Mutating a nanobody against a DUF2384 protein

The target is a DUF2384 domain-containing protein from Comamonadaceae, or possibly one domain of it. The site centres on a helix with exposed hydrophobic side chains, bordered by charged loops and polar strand residues.

Target sequence: MDQAFRASGGIAGSDEVTALLRRHTDQPISVLARWIVDRDVLCFHWQSRSMLPLFQFDPHTLTPRQPVVAVLGELAPALSDWEIALWFARCNPWLDDAAPVDAIDVDQRAVYEAARVDRYLIHG

Starting nanobody: QVQLQESGGGLVQAGGSLRLSCAASGNTRLFRDVGWYRQAPGKEREFVAAILWSGEPFYADSVKGRFTISRDNAKNTVYLQMNSLKPEDTAVYYCASNSKYYWGQGTQVTVSS

Computed backbone of the complex, before any changes:
């Protein structure tokens, strides 16, 4: 999992994300917790830590990127956090075998449509 | 669909304690990361505490050290132990899971001075 996100900025623990958010809000813990409970960000359990892929954040504002939020909205009703992380990391046939994490900056609509298709295939 | 039910609210004197419960029923597979929020009259709803499926807790600065969040996954229940209560803690307390979709009805907590 760690290597899968390295090219897109890596993954960080919740404590590290909170530290970064302190530059942008005086309530970084509340902000991050709301995002996690709302499913506005992907947060998965890895090696006894809560981990967040950094590609999902705007690097200037450290807010959830709306194209990623939209994809999460399609997948979260059907997939666990771990399954969504794998979905972003693995080559996807609807994206000419690109991984969604790499394709999201190139064609965010195609990634969203791939998520919709894969959600329906999971449900049958 | 998951249904959430809060309980344990009431009237308590300042310095007192209350324990809130959030019990889930229905499709409890969706009862994973859970947050407690509160809303006082004339104020916006604010974050209080959250607990992830892993058991990792988060606390708002205003309650850290006084409130403890915990979970019993066998009972599909999340608890908020509130100690050293202050009048400013007076609010309706809500639990939420995937808070775009699943909220409880709320439980009133009133802290008298």
């Amino acid at each position: 999992m760690d290597q899968a996100f390295r090219a897109s900025g890596g993954i960080a623990g919740s404590d590290e994300v909170t530290a970064l958010l302190r530059r942008h809000t005086d309530q970084p813990i509340s902000v991050l917790a709301r995002w996690i409970v709302d499913r506005d960000v992907l947060c998965f359990h890895w090696q006894s830590r809560s981990m967040l892929p950094l590609f999902q954040f705007d690097p200037h504002t450290l807010t959830p990127r709306q194209p990623v939020v939209a994809v999460l909205g399609e997948l979260a009703p059907a997939l666990s956090d771990w399954e969504i992380a794998l979905w972003f990391a693995r080559c996807n046939p609807w994206l000419d075998d690109a991984a969604p994490v790499d394709a999201i900056d190139v064609d965010q609509r195609a990634v969203y449509e791939a998520a919709r298709v894969d959600r329906y295939l999971i449900h049958g | 669909q998951v249904q959430l039910q809060e309980s344990g609210g009431g009237l308590v004197q300042a310095g007192g304690s209350l324990r809130l419960s959030c019990a889930a029923s229905g499709n409890t597979r969706l009862f994973r990361d859970v947050g407690w929020y509160r809303q006082a009259p004339g104020k916006e709803r604010e974050f209080v505490a959250a607990i992830l499926w892993s058991g990792e807790p988060f606390y708002a600065d205003s309650v850290k050290g006084r409130f403890t969040i915990s979970r019993d996954n066998a009972k599909n229940t999340v608890y908020l132990q509130m100690n050293s209560l202050k009048p400013e803690d007076t609010a309706v307390y809500y639990c939420a899971s995937n808070s775009k979709y699943y909220w409880g009805q709320g439980t009133q907590v009133t802290v008298s001075s």

Structures and outcomes alike come from computer prediction, with nothing measured in a laboratory. Numbering is sequential along each chain and follows no antibody scheme. All mutations are in the binder, and each mutant is compared with the parent sequence, the best design so far.

Q: How would you categorise E56G, N98D and S99G together: affinity-enhancing, affinity-reducing or affinity-neutral?

A: Strongly affinity-reducing, by prediction. Binder Glu56 in CDR2 hydrogen-bonds to target Ser14 and Ser50, while binder Asn98 and Ser99 in CDR3 bond backbone to backbone with target Val37. The mutant has no reliable pose. Two glycines may loosen the loops, but no single mutation can be blamed.

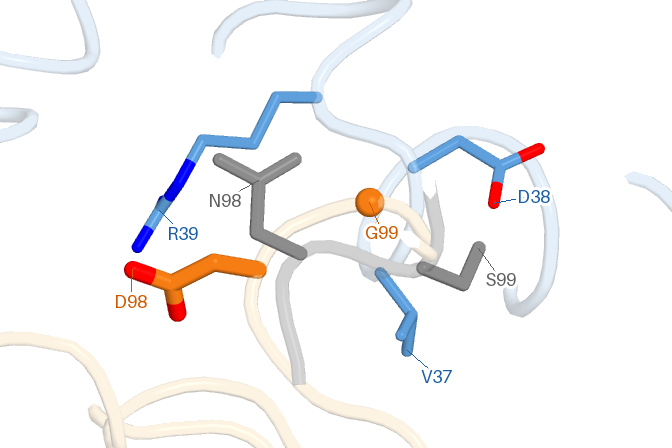
S99G and N98D overlaid on the parent pose, with old side chains gray, new ones orange, and target Val37, Asp38 and Arg39 blue. Dashes in these pictures mark polar contacts in a single prediction; a bond that most other predictions lack is treated as absent in the text.

Q: Is the combination R29K, V34A and S54G harmful or helpful?

A: Very harmful, the prediction suggests. Binder Ser54 rests against target His45, a contact glycine has no side chain to make. Binder Arg29 only grazes target Pro77 and Ala78, as binder Val34 does target Val37. The mutant cannot be placed confidently, leaving the cause open.

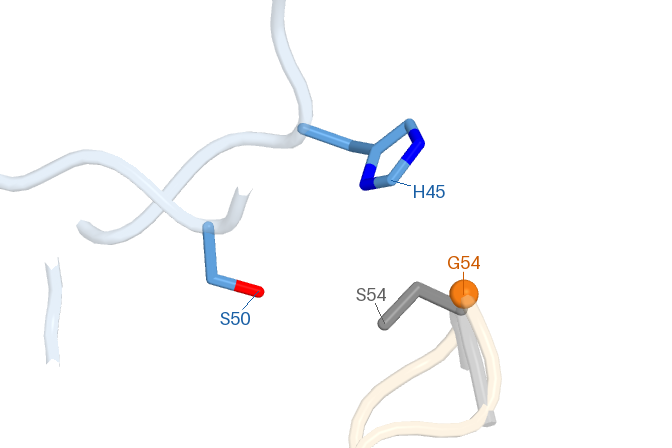
S54G with target His45 and Ser50.

Q: Is D33N with F58T and S99G an upgrade?

A: No, a large predicted downgrade, with no dependable pose. Binder Phe58 in CDR2 covers target Ser14, Ile29, Ala33 and Ile36, a mostly hydrophobic patch that small, polar threonine probably suits poorly. Binder Asp33, against target Ile36, and binder Ser99, hydrogen-bonded to target Asp38, change too, so the effects are entangled.

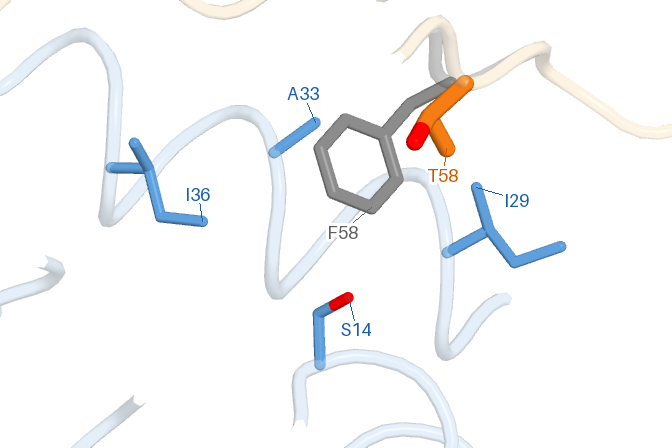
F58T overlaid on the parent pose, with target Ser14, Ile29, Ala33 and Ile36.

Q: Is L52Y with E56R and A96L affinity-enhancing, affinity-reducing or affinity-neutral?

A: Sharply affinity-reducing, as computed. Binder Leu52 lies against target Ile36, and binder Ala96 just brushes target Val37. Larger replacements may crowd the helix, while arginine may disrupt binder Glu56's bonds to the target serines. No convincing complex emerges to test either idea.

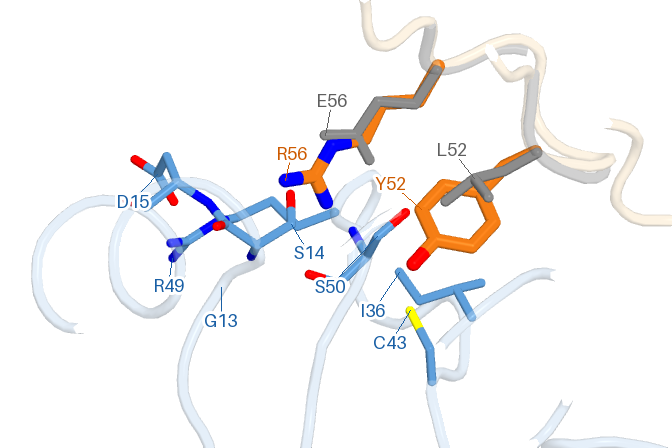
L52Y and E56R overlaid on the parent pose, with target residues including Ser14, Ile36 and Ser50.

Q: Is F58P harmful or helpful?

A: Very harmful, apparently: the prediction no longer settles on a pose. This mutation isolates binder Phe58. Proline removes the aromatic ring from the target helix and restricts the binder backbone, and either could explain the loss.

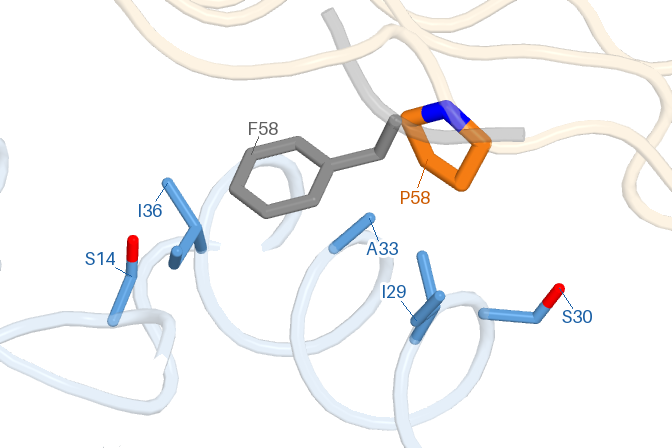
F58P with target Ser14, Ile29, Ala33 and Ile36.

Q: Is G35L with E56Y and F58Y an upgrade?

A: No, a steep computed downgrade, with uncertain placement. Binder position 58 stays aromatic but gains a hydroxyl, position 56 loses the carboxylate facing the target serines, and leucine adds bulk where binder Gly35 skims target Val37. Any of these might spoil the fit.

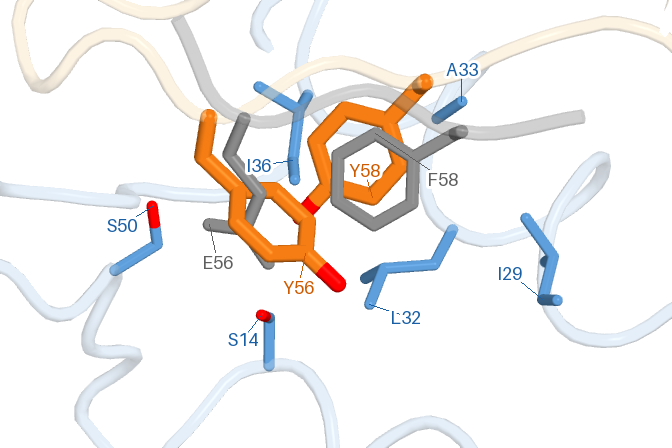
F58Y and E56Y with target residues including Ser14, Ile29, Ile36 and Ser50.

Q: How would you categorise F58L, S97P and S99L: affinity-enhancing, affinity-reducing or affinity-neutral?

A: Predicted to be strongly affinity-reducing, with no trustworthy pose. Leucine keeps binder position 58 hydrophobic but lacks the flat ring. In CDR3, proline may distort the loop where binder Ser97 grazes target Val37, and binder Leu99 has no hydroxyl to offer target Asp38.

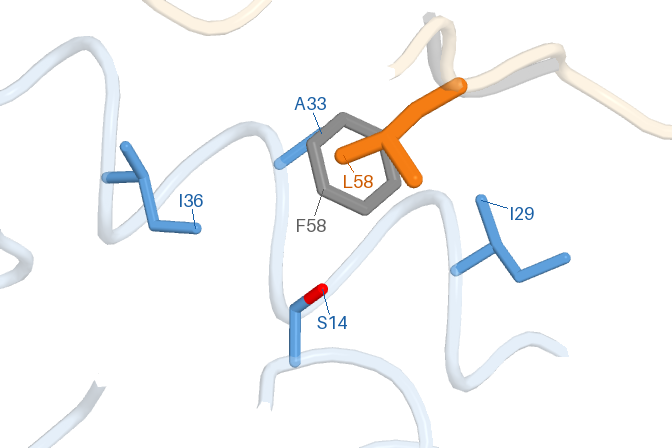
F58L with target Ser14, Ile29, Ala33 and Ile36.

Q: Are S54L, E56Q and K100R together harmful or helpful?

A: Harmful, according to the prediction. Binder Leu54 still meets target His45, and binder Arg100 preserves lysine's salt bridge with target Asp40. Binder Gln56 keeps the hydrogen bond to target Ser50 but loses the one to Ser14, suggesting that a carboxylate spans the two hydroxyls better, although that mutation is not isolated.

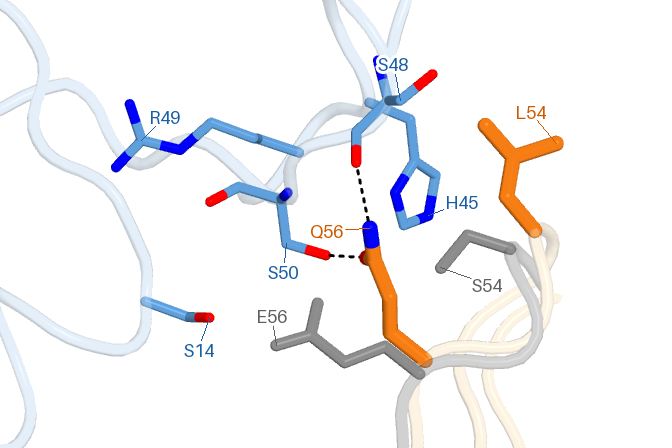
E56Q and S54L with target Ser14, His45 and Ser50.

Q: Is F58A with S97T and K100Q an upgrade?

A: No, a major predicted downgrade, and the pose becomes unreliable. Alanine strips the ring from binder position 58, threonine adds a branch near target Val37, and neutral glutamine cannot form a salt bridge with target Asp40. Lost packing and lost charge may both contribute.

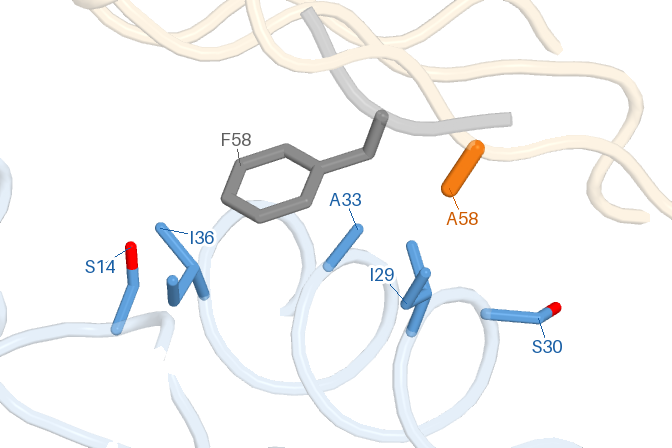
F58A with target Ser14, Ile29, Ala33 and Ile36.

Q: Is L30Y with S99T and Y101D affinity-enhancing, affinity-reducing or affinity-neutral?

A: Roughly affinity-neutral, as modelled. Binder Tyr30 settles against target Pro77, which leucine hardly reaches, while binder Thr99 loses serine's hydrogen bonds to target Val37 and Asp38. Binder position 101 has no lasting contact either way. Gain and loss may cancel, and the parent sequence stays unchanged.

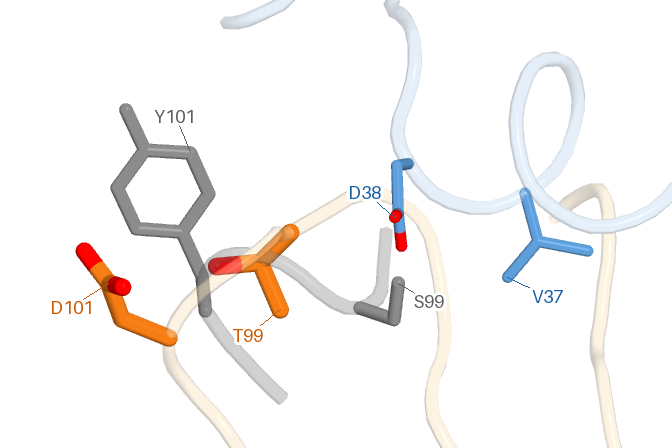
S99T and Y101D with target Val37 and Asp38.

Q: Is D33K harmful or helpful?

A: Very harmful, by prediction. Binder Asp33 in CDR1 touches target Ile36 and lies near the negative target Asp81, so reversing its charge looks attractive. Yet the mutant has no credible pose. Perhaps lysine is too long for this space, or its positive charge is unwelcome.

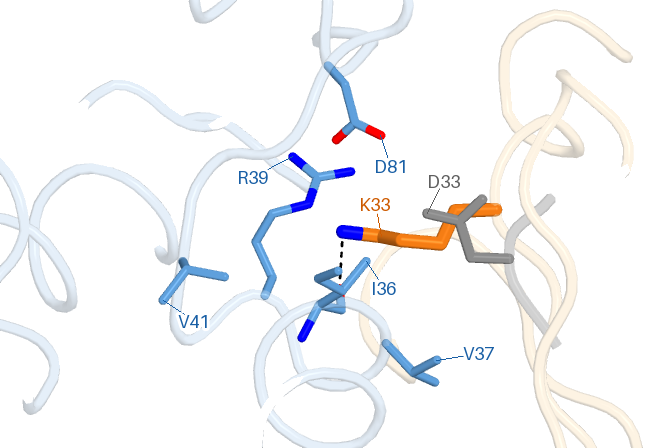
D33K with target Ile36, Val37, Arg39 and Asp81.

Q: Is R32D with V34I and K100N an upgrade?

A: No, a large modelled downgrade, without a settled pose. Asparagine removes the charge that pairs binder Lys100 with target Asp40, one plausible cause. However, binder Val34 also grows beside target Val37, and position 32, which has no persistent target contact, reverses its charge.

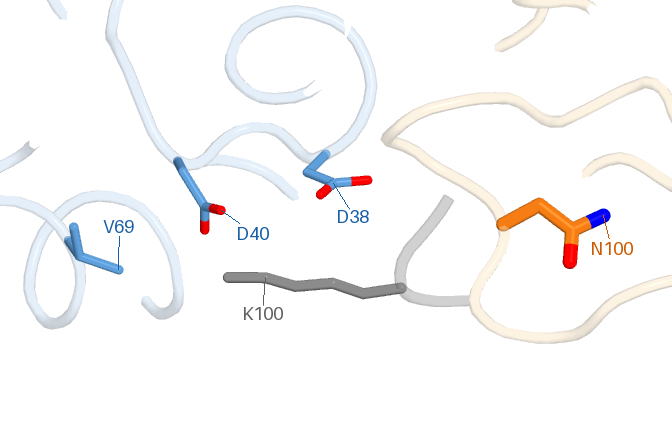
K100N overlaid on the parent pose, with target Asp38, Asp40 and Val69.

Q: How would you categorise R32K, D33N and N98D: affinity-enhancing, affinity-reducing or affinity-neutral?

A: Affinity-enhancing, by prediction, and all three enter the parent sequence. Binder Lys32 gains hydrogen bonds to the backbone of target Ala76 and Leu79. Binder Asn33 sheds the negative charge near target Asp81 and contacts target Val37 as well as Ile36. Binder Asp98 keeps asparagine's contacts and adds a salt bridge with target Arg39. The unchanged binder Arg29 also gains a hydrogen bond to the target Pro77 backbone.

Better charge matching is a reasonable inference, though the credit cannot be divided. D33N and N98D each appear in an earlier losing mutant, so a poor combination need not condemn every member.

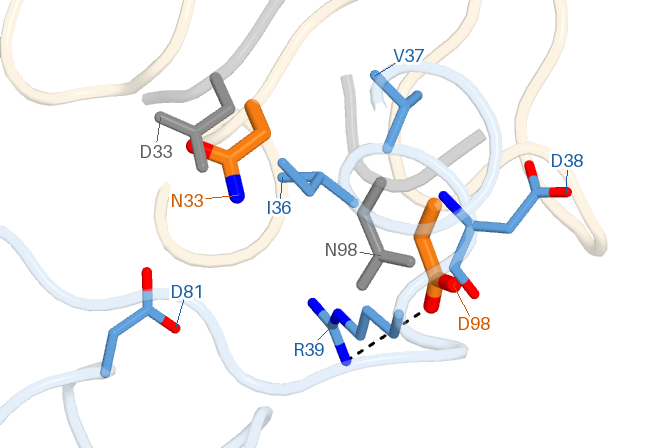
N98D and D33N with target Ile36, Val37, Arg39 and Asp81.

Q: Is D98M harmful or helpful?

A: Very harmful, the computation suggests, leaving no reliable pose. Methionine is longer than binder Asp98 and uncharged, so it cannot keep the salt bridge with target Arg39. This position probably suits a short, polar side chain.

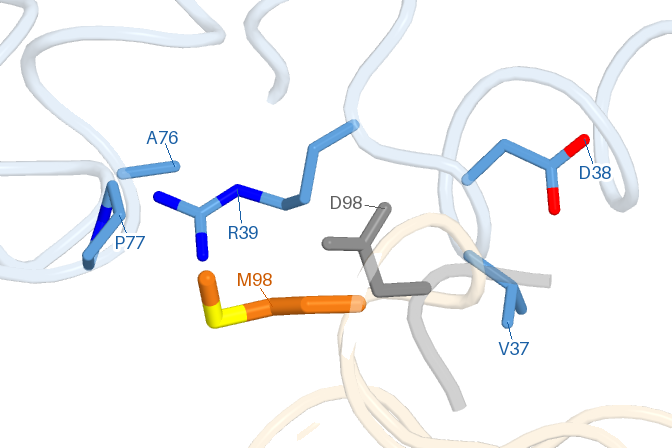
D98M with target Val37, Asp38 and Arg39.

Q: Is L30W an upgrade?

A: No, a large predicted downgrade. Binder Leu30 only skims target Arg39 and Pro77, whereas tryptophan presses against target Ala76 and Pro77. Meanwhile, binder Arg29 loses its hydrogen bond to target Pro77, and binder Asp98 its backbone bond to target Val37. The bulky ring seems to gain contact by displacing other parts of the interface.

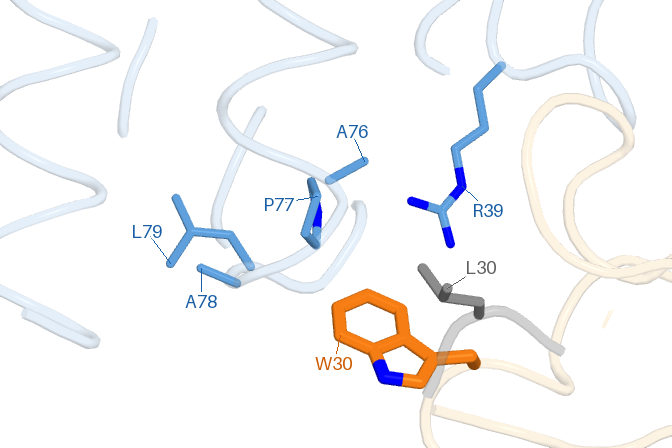
L30W with target Arg39, Ala76 and Pro77.

Q: Is W53L affinity-enhancing, affinity-reducing or affinity-neutral?

A: Affinity-enhancing, as computed, and it joins the parent sequence. Neither tryptophan nor leucine at binder position 53 in CDR2 touches the target consistently, so the contacts do not explain the gain. An indirect effect on the loop is possible.

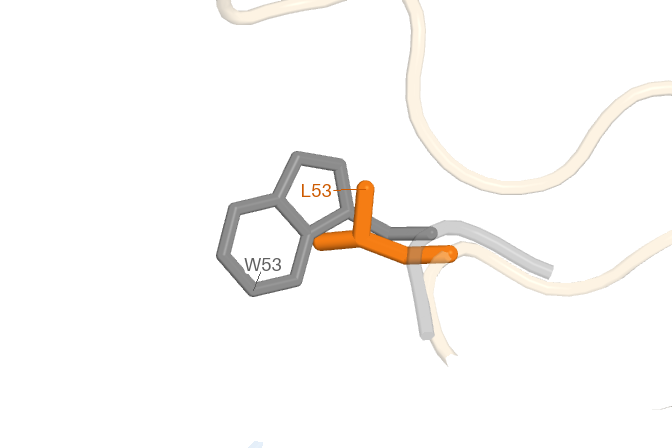
W53L, with no target residue near enough to draw.

The best design carries R32K, D33N, W53L and N98D. It is predicted to be far better than the starting nanobody, with moderate confidence in its modelled interface.

Final sequence: QVQLQESGGGLVQAGGSLRLSCAASGNTRLFKNVGWYRQAPGKEREFVAAILLSGEPFYADSVKGRFTISRDNAKNTVYLQMNSLKPEDTAVYYCASDSKYYWGQGTQVTVSS

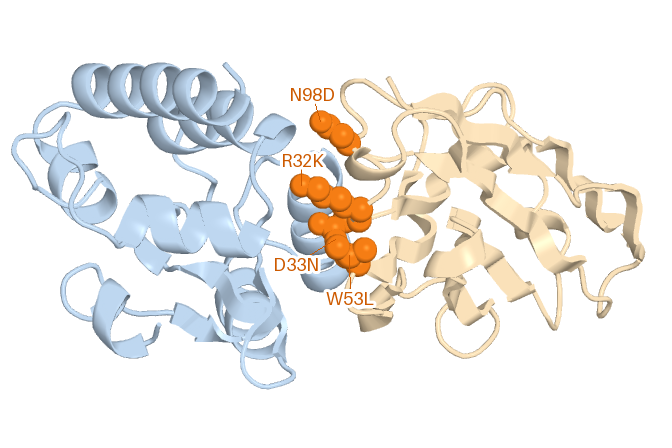
The final complex, with the target pale blue, the binder pale orange and the mutated side chains as orange spheres.

The predictions favour a binder that covers the target helix with hydrophobic side chains. Binder Phe58 lies over target Ser14, Ile29 and Ala33, and every mutant replacing it fares much worse, although only proline is tested alone. Binder Leu52 meets target Ile36, while framework Tyr37 and Phe47, never varied, both contact target Arg34.

Around that patch, they favour matched polar groups: binder Glu56 for target Ser14 and Ser50, a short, neutral binder Asn33 against target Ile36, and binder Arg29 for the target Pro77 backbone. In CDR3, the acidic Asp98, hydroxyl-bearing Ser99 and basic Lys100 pair with target Arg39, Asp38 and Asp40 respectively. Binder Leu53 is preferred to tryptophan for unclear reasons. Binder Lys32 is less certain, since in the final model it lacks its earlier hydrogen bonds and sits near the positive target Arg39.

The predictions disfavour binder tryptophan at 30, lysine at 33, proline at 58 and methionine at 98. From combined mutations alone, they also caution against losing the carboxylate at 56 or the positive charge at 100.